# Reading a predicted interface on a jacalin-type lectin domain, mutation by mutation

The most distinctive residue on this site is an arginine in a surface loop, sitting directly beside a second arginine, with a third on a nearby strand. Together they give one side of the site a strongly positive character. The rest is a mix: an acidic patch on one strand, and a greasy stretch with a phenylalanine and a valine.

The target is a jacalin-type lectin domain-containing protein from a Solirubrobacterales bacterium. Domains of this family are best known for binding carbohydrates. The binder is an 82-residue minibinder. Every structure and every effect on binding described here is the output of a prediction model judging the interface; nothing has been measured.

Target sequence: MTLLATSFAIAARALYVHDEGRLRYIGSSGSLLREEGVATGTLPGQLQVHFFYSGASTTIKASFTIRGNGWSLSGEGRGTLNNPNSASPSFRGPMSITSGTGRYAHAHGKGELFGVFYRRRHYALTVQTLGQLHY

Starting binder sequence: MSIKVVSGDGATKTVPADVSDERLRAIARSALPSKGGSLLLRDEDGQPLFASIRVDSDDSDEEREALAELAFQIARSVLRRL

The arginines are the target's Arg120, Arg121 and Arg22. The acidic patch is Asp19 and Glu20, and the greasy stretch includes Phe114 and Val116. In the starting model, the binder reaches the site with a loop (roughly residues 49 to 59) and the helix that follows it. Asp56 and Asp59 of the binder form salt bridges with Arg121 and Arg120, while Leu67, Leu70 and Ile74 lie against Val116 and Phe114.

Each mutant below is compared with the parent, meaning the best design so far. A mutation is carried forward only when its mutant replaces the parent.

## The loop beside Glu20

The first mutant is A51K, in the binder's loop, and its predicted affinity decreases. The starting design stays as the parent. Ala51 rests against the target's Glu20. A lysine here could in principle attract that acid, but the model doesn't place the new side chain with any confidence. The contacts therefore don't explain the loss, and the opposite charge alone evidently isn't enough to produce a predicted gain.

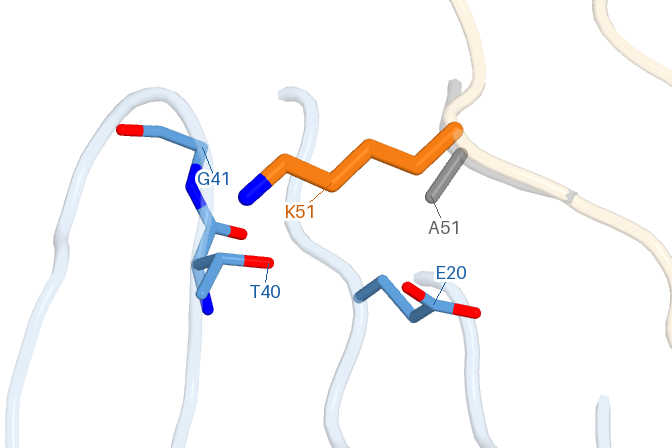
Close-up of A51K laid onto the earlier design's pose, with the old side chain in gray, the new one in orange and the target's Glu20, Thr40 and Gly41 in blue. Each close-up shows one of several predicted models, with close polar atoms joined by dashes; the discussion ignores those that don't recur across predictions.

## The arginine corner and the far side of the binder

The next mutant combines D59F, E63D and I74M, and the modelled interface improves by a large margin, making it the new parent. Asp59 had a salt bridge with the target's Arg120; Phe59 instead lies against Tyr118 and Arg121. On the helix, Glu63 had a salt bridge with Arg120 and a hydrogen bond to the backbone of Ala87, whereas Asp63 hydrogen-bonds to Ser88 and touches Tyr118. Met74 keeps the old contact with Phe114 and adds Gln128 and Leu130. The whole pose also shifts, and the loop gains backbone hydrogen bonds from Ala51 to Gln128 and from Arg54 to Glu20. One plausible inference is that an aromatic ring suits the surface beside Tyr118, but three mutations arrive together and none can be given the credit.

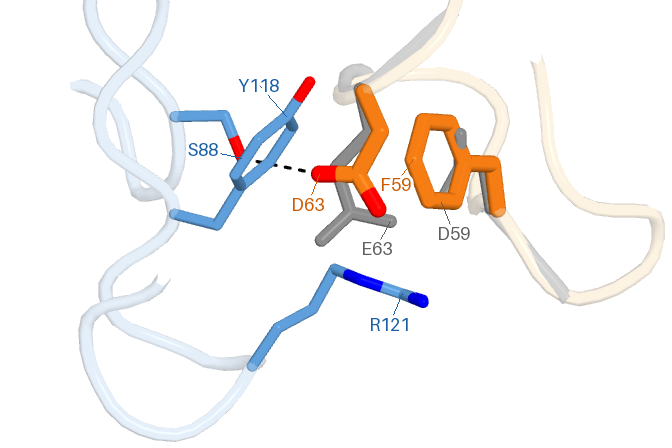
Close-up of E63D and D59F, with the old binder laid onto the new pose and the target's Ser88, Tyr118 and Arg121 drawn.

K13W sits on a strand of the binder, away from the interface. Computed binding goes up, and Trp13 is carried forward. Neither Lys13 nor Trp13 makes a steady contact with the target. The model even loses two contacts elsewhere, the backbone hydrogen bond from Ala51 to Gln128 and the contact between Met74 and Leu130. Nothing at the interface accounts for this gain, so it is best treated as unexplained.

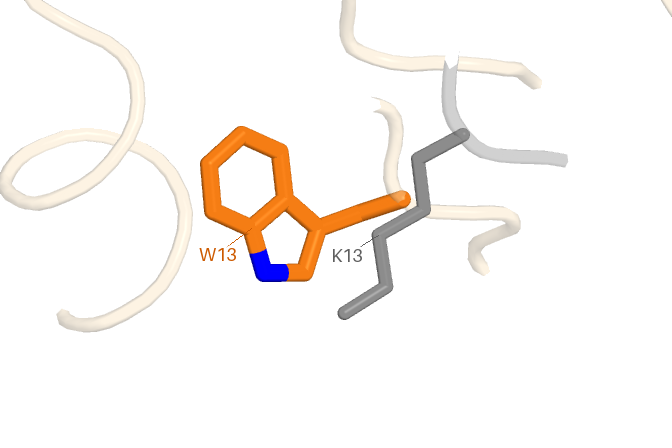
Close-up of K13W, where no target residue is close enough to be drawn.

## The helix face over Val116 and Phe114

L67M changes a residue in the middle of the interface helix, and predicted binding is reduced, so Leu67 stays. In the parent, Leu67 only grazes the target's Val116 and Tyr118. Met67 makes fuller contact with Val116, yet the mutant still ranks lower. The one listed loss is elsewhere, where Arg54 no longer lies against Arg22. More contact at this position doesn't translate into a better prediction, and the model gives no clear reason.

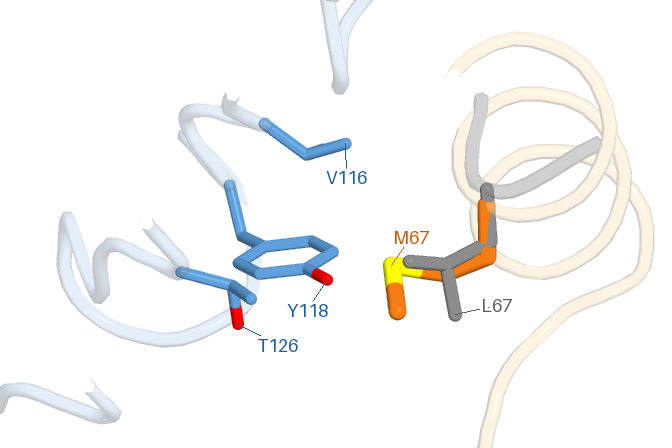
Close-up of L67M, with the target's Val116, Tyr118 and Thr126 drawn.

E69D shortens an acidic side chain one turn or less from that leucine. Predicted binding is essentially unchanged, and the parent keeps Glu69. The glutamate has only light contact with the target's Asn82 and Ser90, while Asp69 hydrogen-bonds to both. Since the charge is the same, the likeliest reading is that these polar contacts add little at the edge of the site.

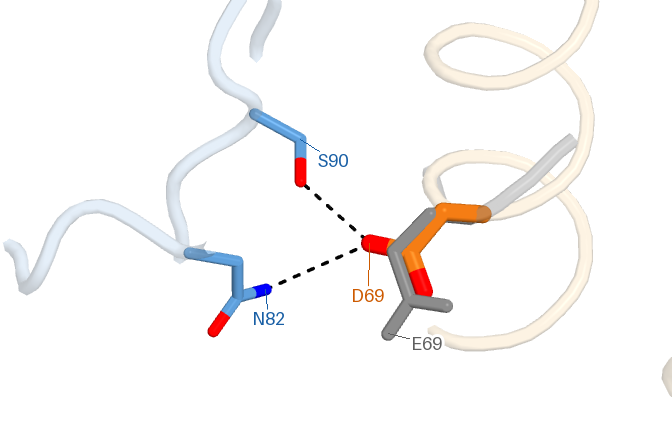
Close-up of E69D, with the target's Asn82 and Ser90 drawn.

With L70W, the modelled interface deteriorates badly, and the parent is kept. Leu70 faces the target's greasy stretch, touching Phe114, Gly115 and Val116. The tryptophan has no reliable position in the model, so its contacts can't be read. Its bulk is a reasonable suspect, because tryptophan is much larger than leucine and this part of the helix lies close to the target.

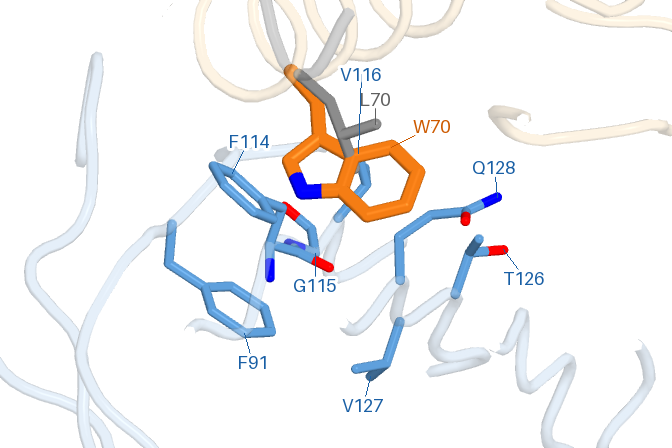
Close-up of L70W laid onto the earlier design's pose, with the target's Phe91, Phe114, Gly115, Val116, Thr126, Val127 and Gln128 drawn.

## The acidic helix start and its neighboring loop

D63E lengthens the acid facing the arginine corner, and computed binding stays about level. Asp63 remains in the parent. There it bonds to Ser88, touches Tyr118 and forms a salt bridge with Arg121. Glu63 keeps the salt bridge and the contact with Tyr118 but gives up Ser88, which the binder's neighboring Glu62 now picks up. In exchange, Glu62 drops its hydrogen bonds to Ser86 and to the backbone of Ala87, and Asp56 loses its salt bridge with Arg121. The preserved negative charge probably explains why the two acids come out so close.

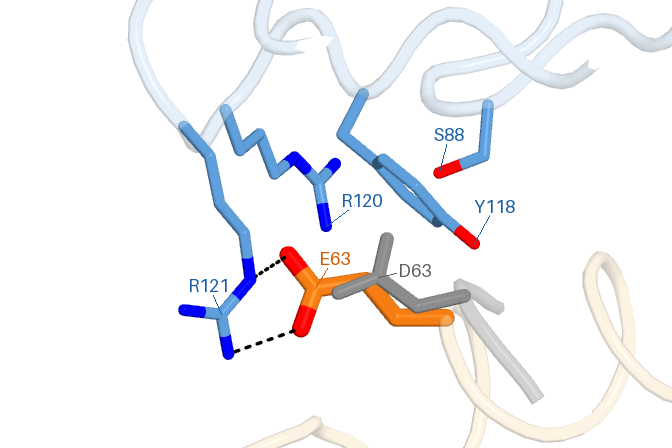
Close-up of D63E, with the target's Ser88, Tyr118, Arg120 and Arg121 drawn.

A51D returns to the loop position beside the acidic patch, and predicted affinity decreases. Ala51 stays. In the parent it lies against Asp19 and Glu20, and its backbone hydrogen-bonds to His18. Asp51 gains a hydrogen bond to Thr40 but loses the His18 bond and the contact with Asp19. It also puts a negative charge close to Glu20, and that repulsion is a likely contributor to the loss.

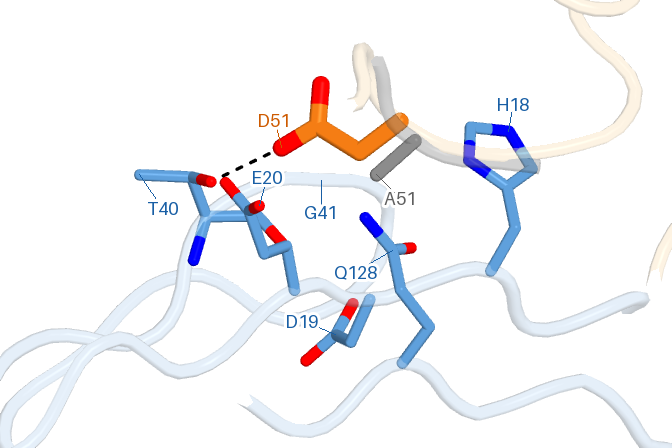
Close-up of A51D, with the target's His18, Asp19, Glu20, Thr40, Gly41 and Gln128 drawn.

F59W swaps one aromatic residue for a larger one, and the modelled interface is far worse, leaving Phe59 in the parent. Trp59 touches the same two target residues as Phe59 did, Tyr118 and Arg121. The losses lie around it: Asp56 gives up its salt bridge with Arg121, Glu62 its hydrogen bond to Ser86, and Ala66 its contact with Ser88. The extra size may disturb these neighbors, since both side chains are aromatic and meet the same residues.

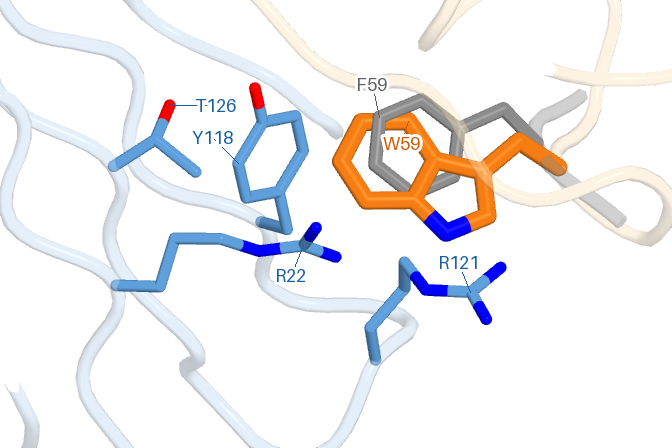
Close-up of F59W, with the target's Arg22, Tyr118, Arg121 and Thr126 drawn.

The next mutant carries A51S, E62G and S77N together. Predicted binding is heavily reduced, and none of the three is kept. Ser51 has only faint contact with His18 and Gly41. Gly62 has no steady contact at all, where Glu62 had hydrogen-bonded to Ser86 and to the backbone of Ala87. At the other end of the helix, Ser77 had a hydrogen bond to Glu112 and a contact with Phe114, while Asn77 touches Tyr16 instead. The binder also adopts a different pose, so the loss can't be assigned to any one mutation.

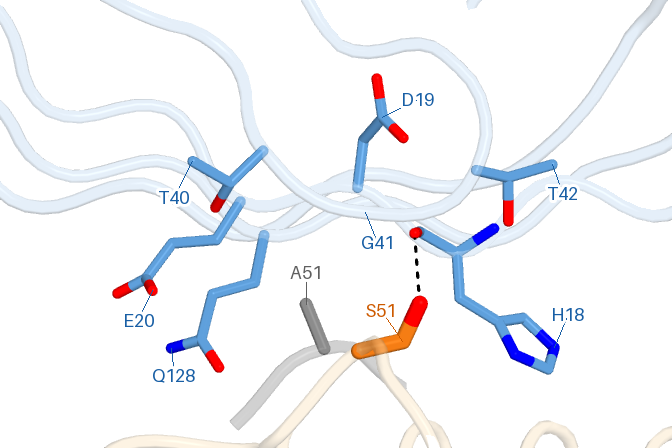
Close-up of A51S, with the target's His18, Asp19, Glu20, Thr40, Gly41, Thr42 and Gln128 drawn.

## The middle of the helix

L67Q puts a polar side chain at the central leucine, and predicted affinity decreases sharply. Leu67 is retained. Gln67 forms hydrogen bonds to the target's Tyr118 and Thr126, which looks like an advantage on paper. Meanwhile the loop loosens: Leu49 loses its backbone hydrogen bond to Tyr16, and Ala51 loses its contacts with Asp19 and Glu20. Added polarity may be part of the problem, but it can't be the whole story, because the nonpolar L67M also ranks below its parent.

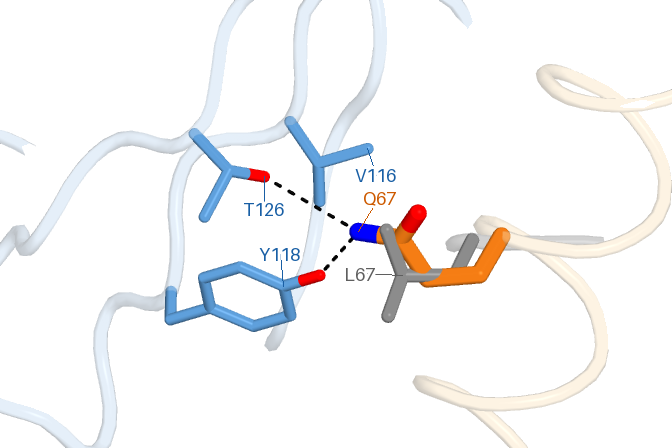
Close-up of L67Q, with the target's Val116, Tyr118 and Thr126 drawn.

L70M replaces the leucine over the greasy stretch with a slimmer, more flexible side chain. The modelled interface improves, and Met70 joins the parent. It holds all three of Leu70's contacts, with Phe114, Gly115 and Val116, and adds Gln128. A long, unbranched nonpolar chain probably reaches further along this surface without the bulk of the tryptophan tried earlier.

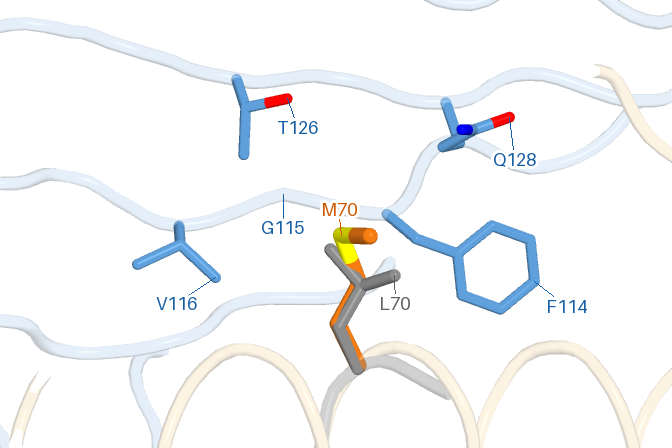
Close-up of L70M, with the target's Phe114, Gly115, Val116, Thr126 and Gln128 drawn.

Another triple mutant brings D63G, L67F and S77N together, and computed binding goes down by a large margin. The parent is unchanged. None of the three new side chains is placed confidently. What the parent had is clear enough: Asp63 with its salt bridge to Arg121 and hydrogen bond to Ser88, Leu67 lightly touching Val116, Tyr118 and Thr126, and Ser77 bonded to Glu112. Losing the acid at position 63 could well matter, but this mutant can't separate that from the other two changes.

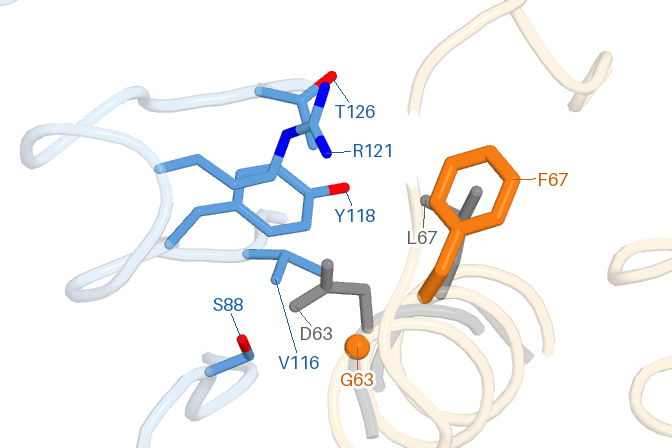
Close-up of L67F and D63G laid onto the earlier design's pose, with the target's Ser88, Val116, Tyr118, Arg121 and Thr126 drawn.

## Both ends of the binding surface

D63W tests the acid position alone with a large aromatic residue, and predicted binding is greatly reduced. Asp63 stays in place. Trp63 still lies against Tyr118 and Arg121, but the salt bridge with Arg121 and the hydrogen bond to Ser88 are gone. Glu62 also loses its bonds to Ser86 and to the backbone of Ala87, and Arg54 its contact with Arg22. Losing the negative charge beside an arginine is a likely reason, and it fits with D63E, which keeps the charge and ranks level.

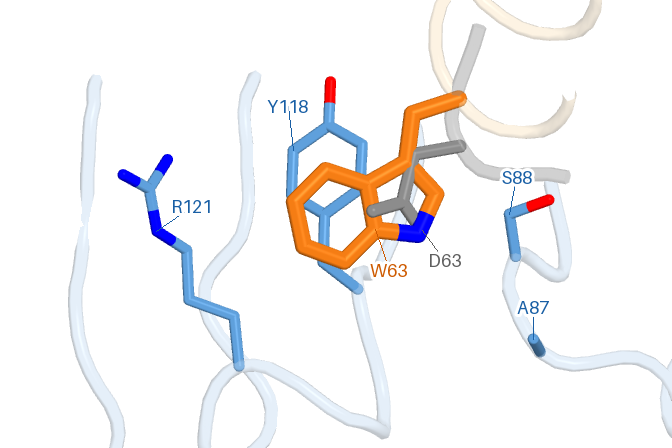
Close-up of D63W, with the target's Ala87, Ser88, Tyr118 and Arg121 drawn.

A51Y puts an aromatic side chain in the loop, and the modelled interface deteriorates. Ala51 is kept. Tyr51 touches Gly41 but no longer meets Asp19 or Glu20, and the backbone hydrogen bond to His18 is lost. Nearby, Leu49 and Arg54 lose their backbone hydrogen bonds to Tyr16 and Glu20, and Phe50 its contact with Leu130. The one gain is Arg81 against Tyr16. The larger side chain probably doesn't fit as neatly as alanine where the loop meets the strand.

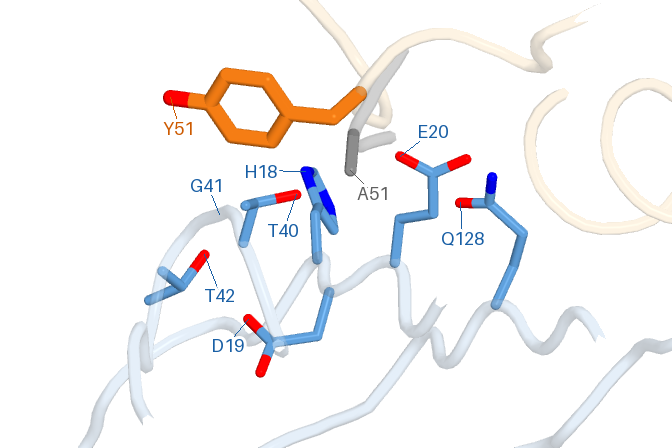
Close-up of A51Y, with the target's His18, Asp19, Glu20, Thr40, Gly41, Thr42 and Gln128 drawn.

F50S removes an aromatic ring from the loop, one residue before Ala51. Predicted affinity increases, and Ser50 enters the parent. Phe50 had been resting on the target's Leu130, whereas Ser50 only skims His18 and Leu130. A gain alongside a lost nonpolar contact isn't something the contacts explain. It does suggest that the phenylalanine's contact was worth little in the model.

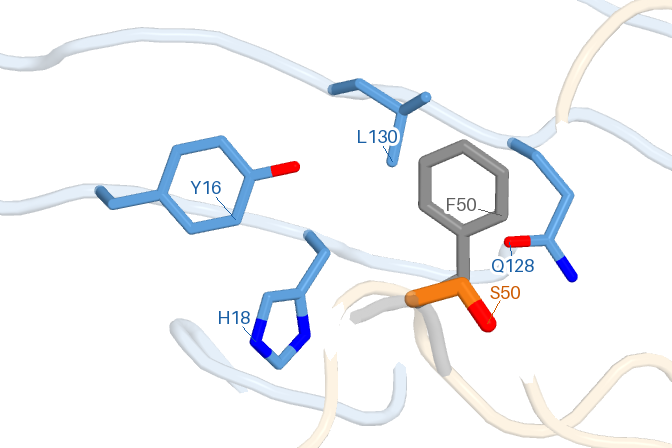
Close-up of F50S, with the target's Tyr16, His18, Gln128 and Leu130 drawn.

R81E reverses the charge near the end of the helix, and predicted binding barely moves. The parent keeps Arg81. That arginine has only slight contact with Tyr16, Leu130, Gly131 and Gln132, and Glu81 has no steady contact with the target. Elsewhere, Leu67 now lies against Thr126. A side chain so loosely engaged probably contributes little, whichever charge it carries.

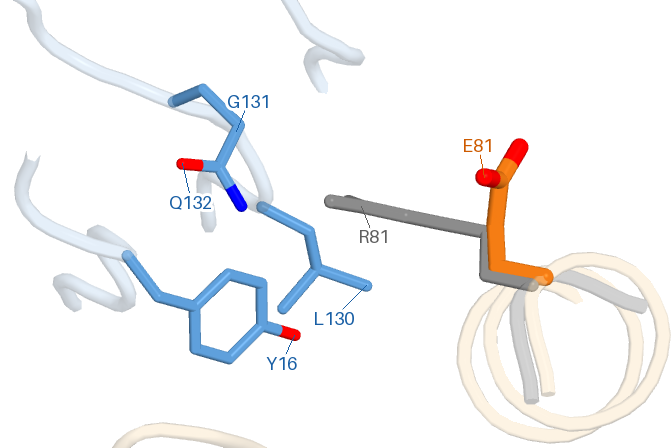
Close-up of R81E, with the target's Tyr16, Leu130, Gly131 and Gln132 drawn.

## The helix beside Ser88 and Asn82

A66K exchanges a small helix residue for a long, charged one, and computed binding falls steeply. Ala66 remains. It sits against the target's Ser88 and Val116, and the model finds no dependable position for the lysine. The likely difficulty is size, with a positive charge near the arginines as a possible second burden.

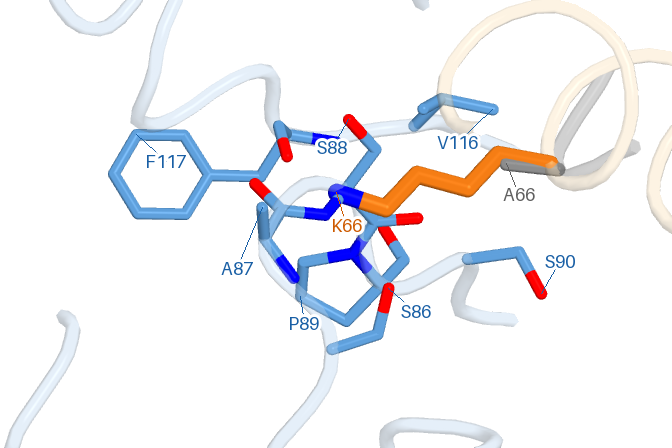
Close-up of A66K laid onto the earlier design's pose, with the target's Ser86, Ala87, Ser88, Pro89, Ser90, Val116 and Phe117 drawn.

E69N removes the charge at the edge position visited earlier with aspartate. Predicted affinity is about the same, and Glu69 stays in the parent. Asn69 forms a hydrogen bond to Ser90, in place of the glutamate's light contact with Asn82 and Ser90. With the shorter acid and the neutral amide both ranking level, neither the charge nor the exact length seems to matter much here.

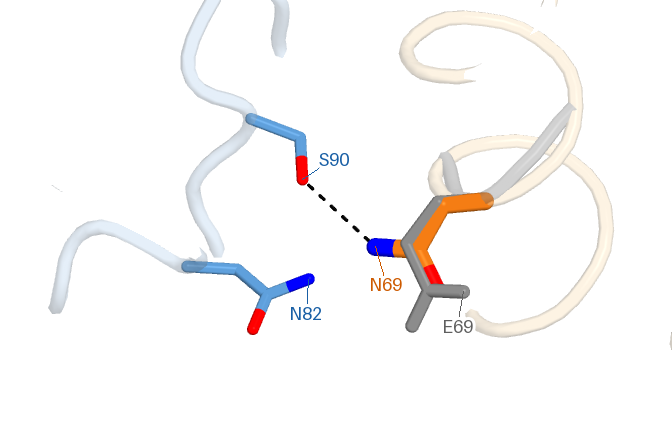
Close-up of E69N, with the target's Asn82 and Ser90 drawn.

## The resulting design

The best design overall is the F50S mutant, which also carries K13W, D59F, E63D, L70M and I74M. Its modelled interface is far better than the starting design's, and the model is confident in the pose.

Best binder sequence: MSIKVVSGDGATWTVPADVSDERLRAIARSALPSKGGSLLLRDEDGQPLSASIRVDSDFSDEDREALAEMAFQMARSVLRRL

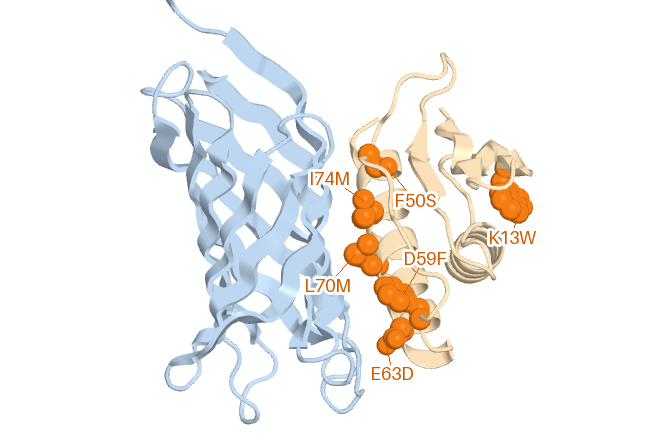
The whole final complex, with the target in pale blue, the binder in pale orange and the side chains that differ from the start as orange spheres.

## What this target wants from a binder

The predictions favor negative charge facing the arginine corner. In the best design, Asp56, Asp58 and Asp63 all form salt bridges with the target's Arg121, and Glu62 forms one with Arg120. Position 63 is the best tested of these: aspartate and glutamate rank level, and tryptophan is far worse. Glycine there, and glycine at 62, appear only in poor combinations, so their own effects are unknown.

Beside those acids, position 59 appears to want an aromatic side chain of moderate size against Tyr118 and Arg121. Phenylalanine arrives as part of a strong combination, so its own share is uncertain, but enlarging it to tryptophan is clearly unfavorable in the model.

Along the helix, the predictions favor nonpolar residues cut to fit. Methionine at 70 beats leucine over Phe114, Gly115 and Val116, while tryptophan is far worse. Methionine at 74 also faces Phe114, though it too came with other mutations. Leucine at 67 is preferred to both methionine and glutamine, for reasons the contacts don't settle. Position 66 should stay small, since lysine is strongly disfavored there.

In the loop, alanine at 51 ranks above lysine, aspartate and tyrosine, which points to a small, uncharged residue beside Asp19 and Glu20. Serine there was tried only in a poor combination. At position 50, serine ranks above phenylalanine, so a greasy side chain isn't needed.

Positions 69 and 81 tolerate the changes tried, which leaves them free for other design goals. Serine at 77 bonds to Glu112 and is sensible to keep, though asparagine was never tested there alone. Tryptophan at 13 helps in the model without touching the target, so it offers no lesson about the interface. Overall, the predictions favor acids for the arginines, slim nonpolar side chains for the greasy stretch and small residues where the binder sits close, and they warn against bulk or misplaced charge in those tight places.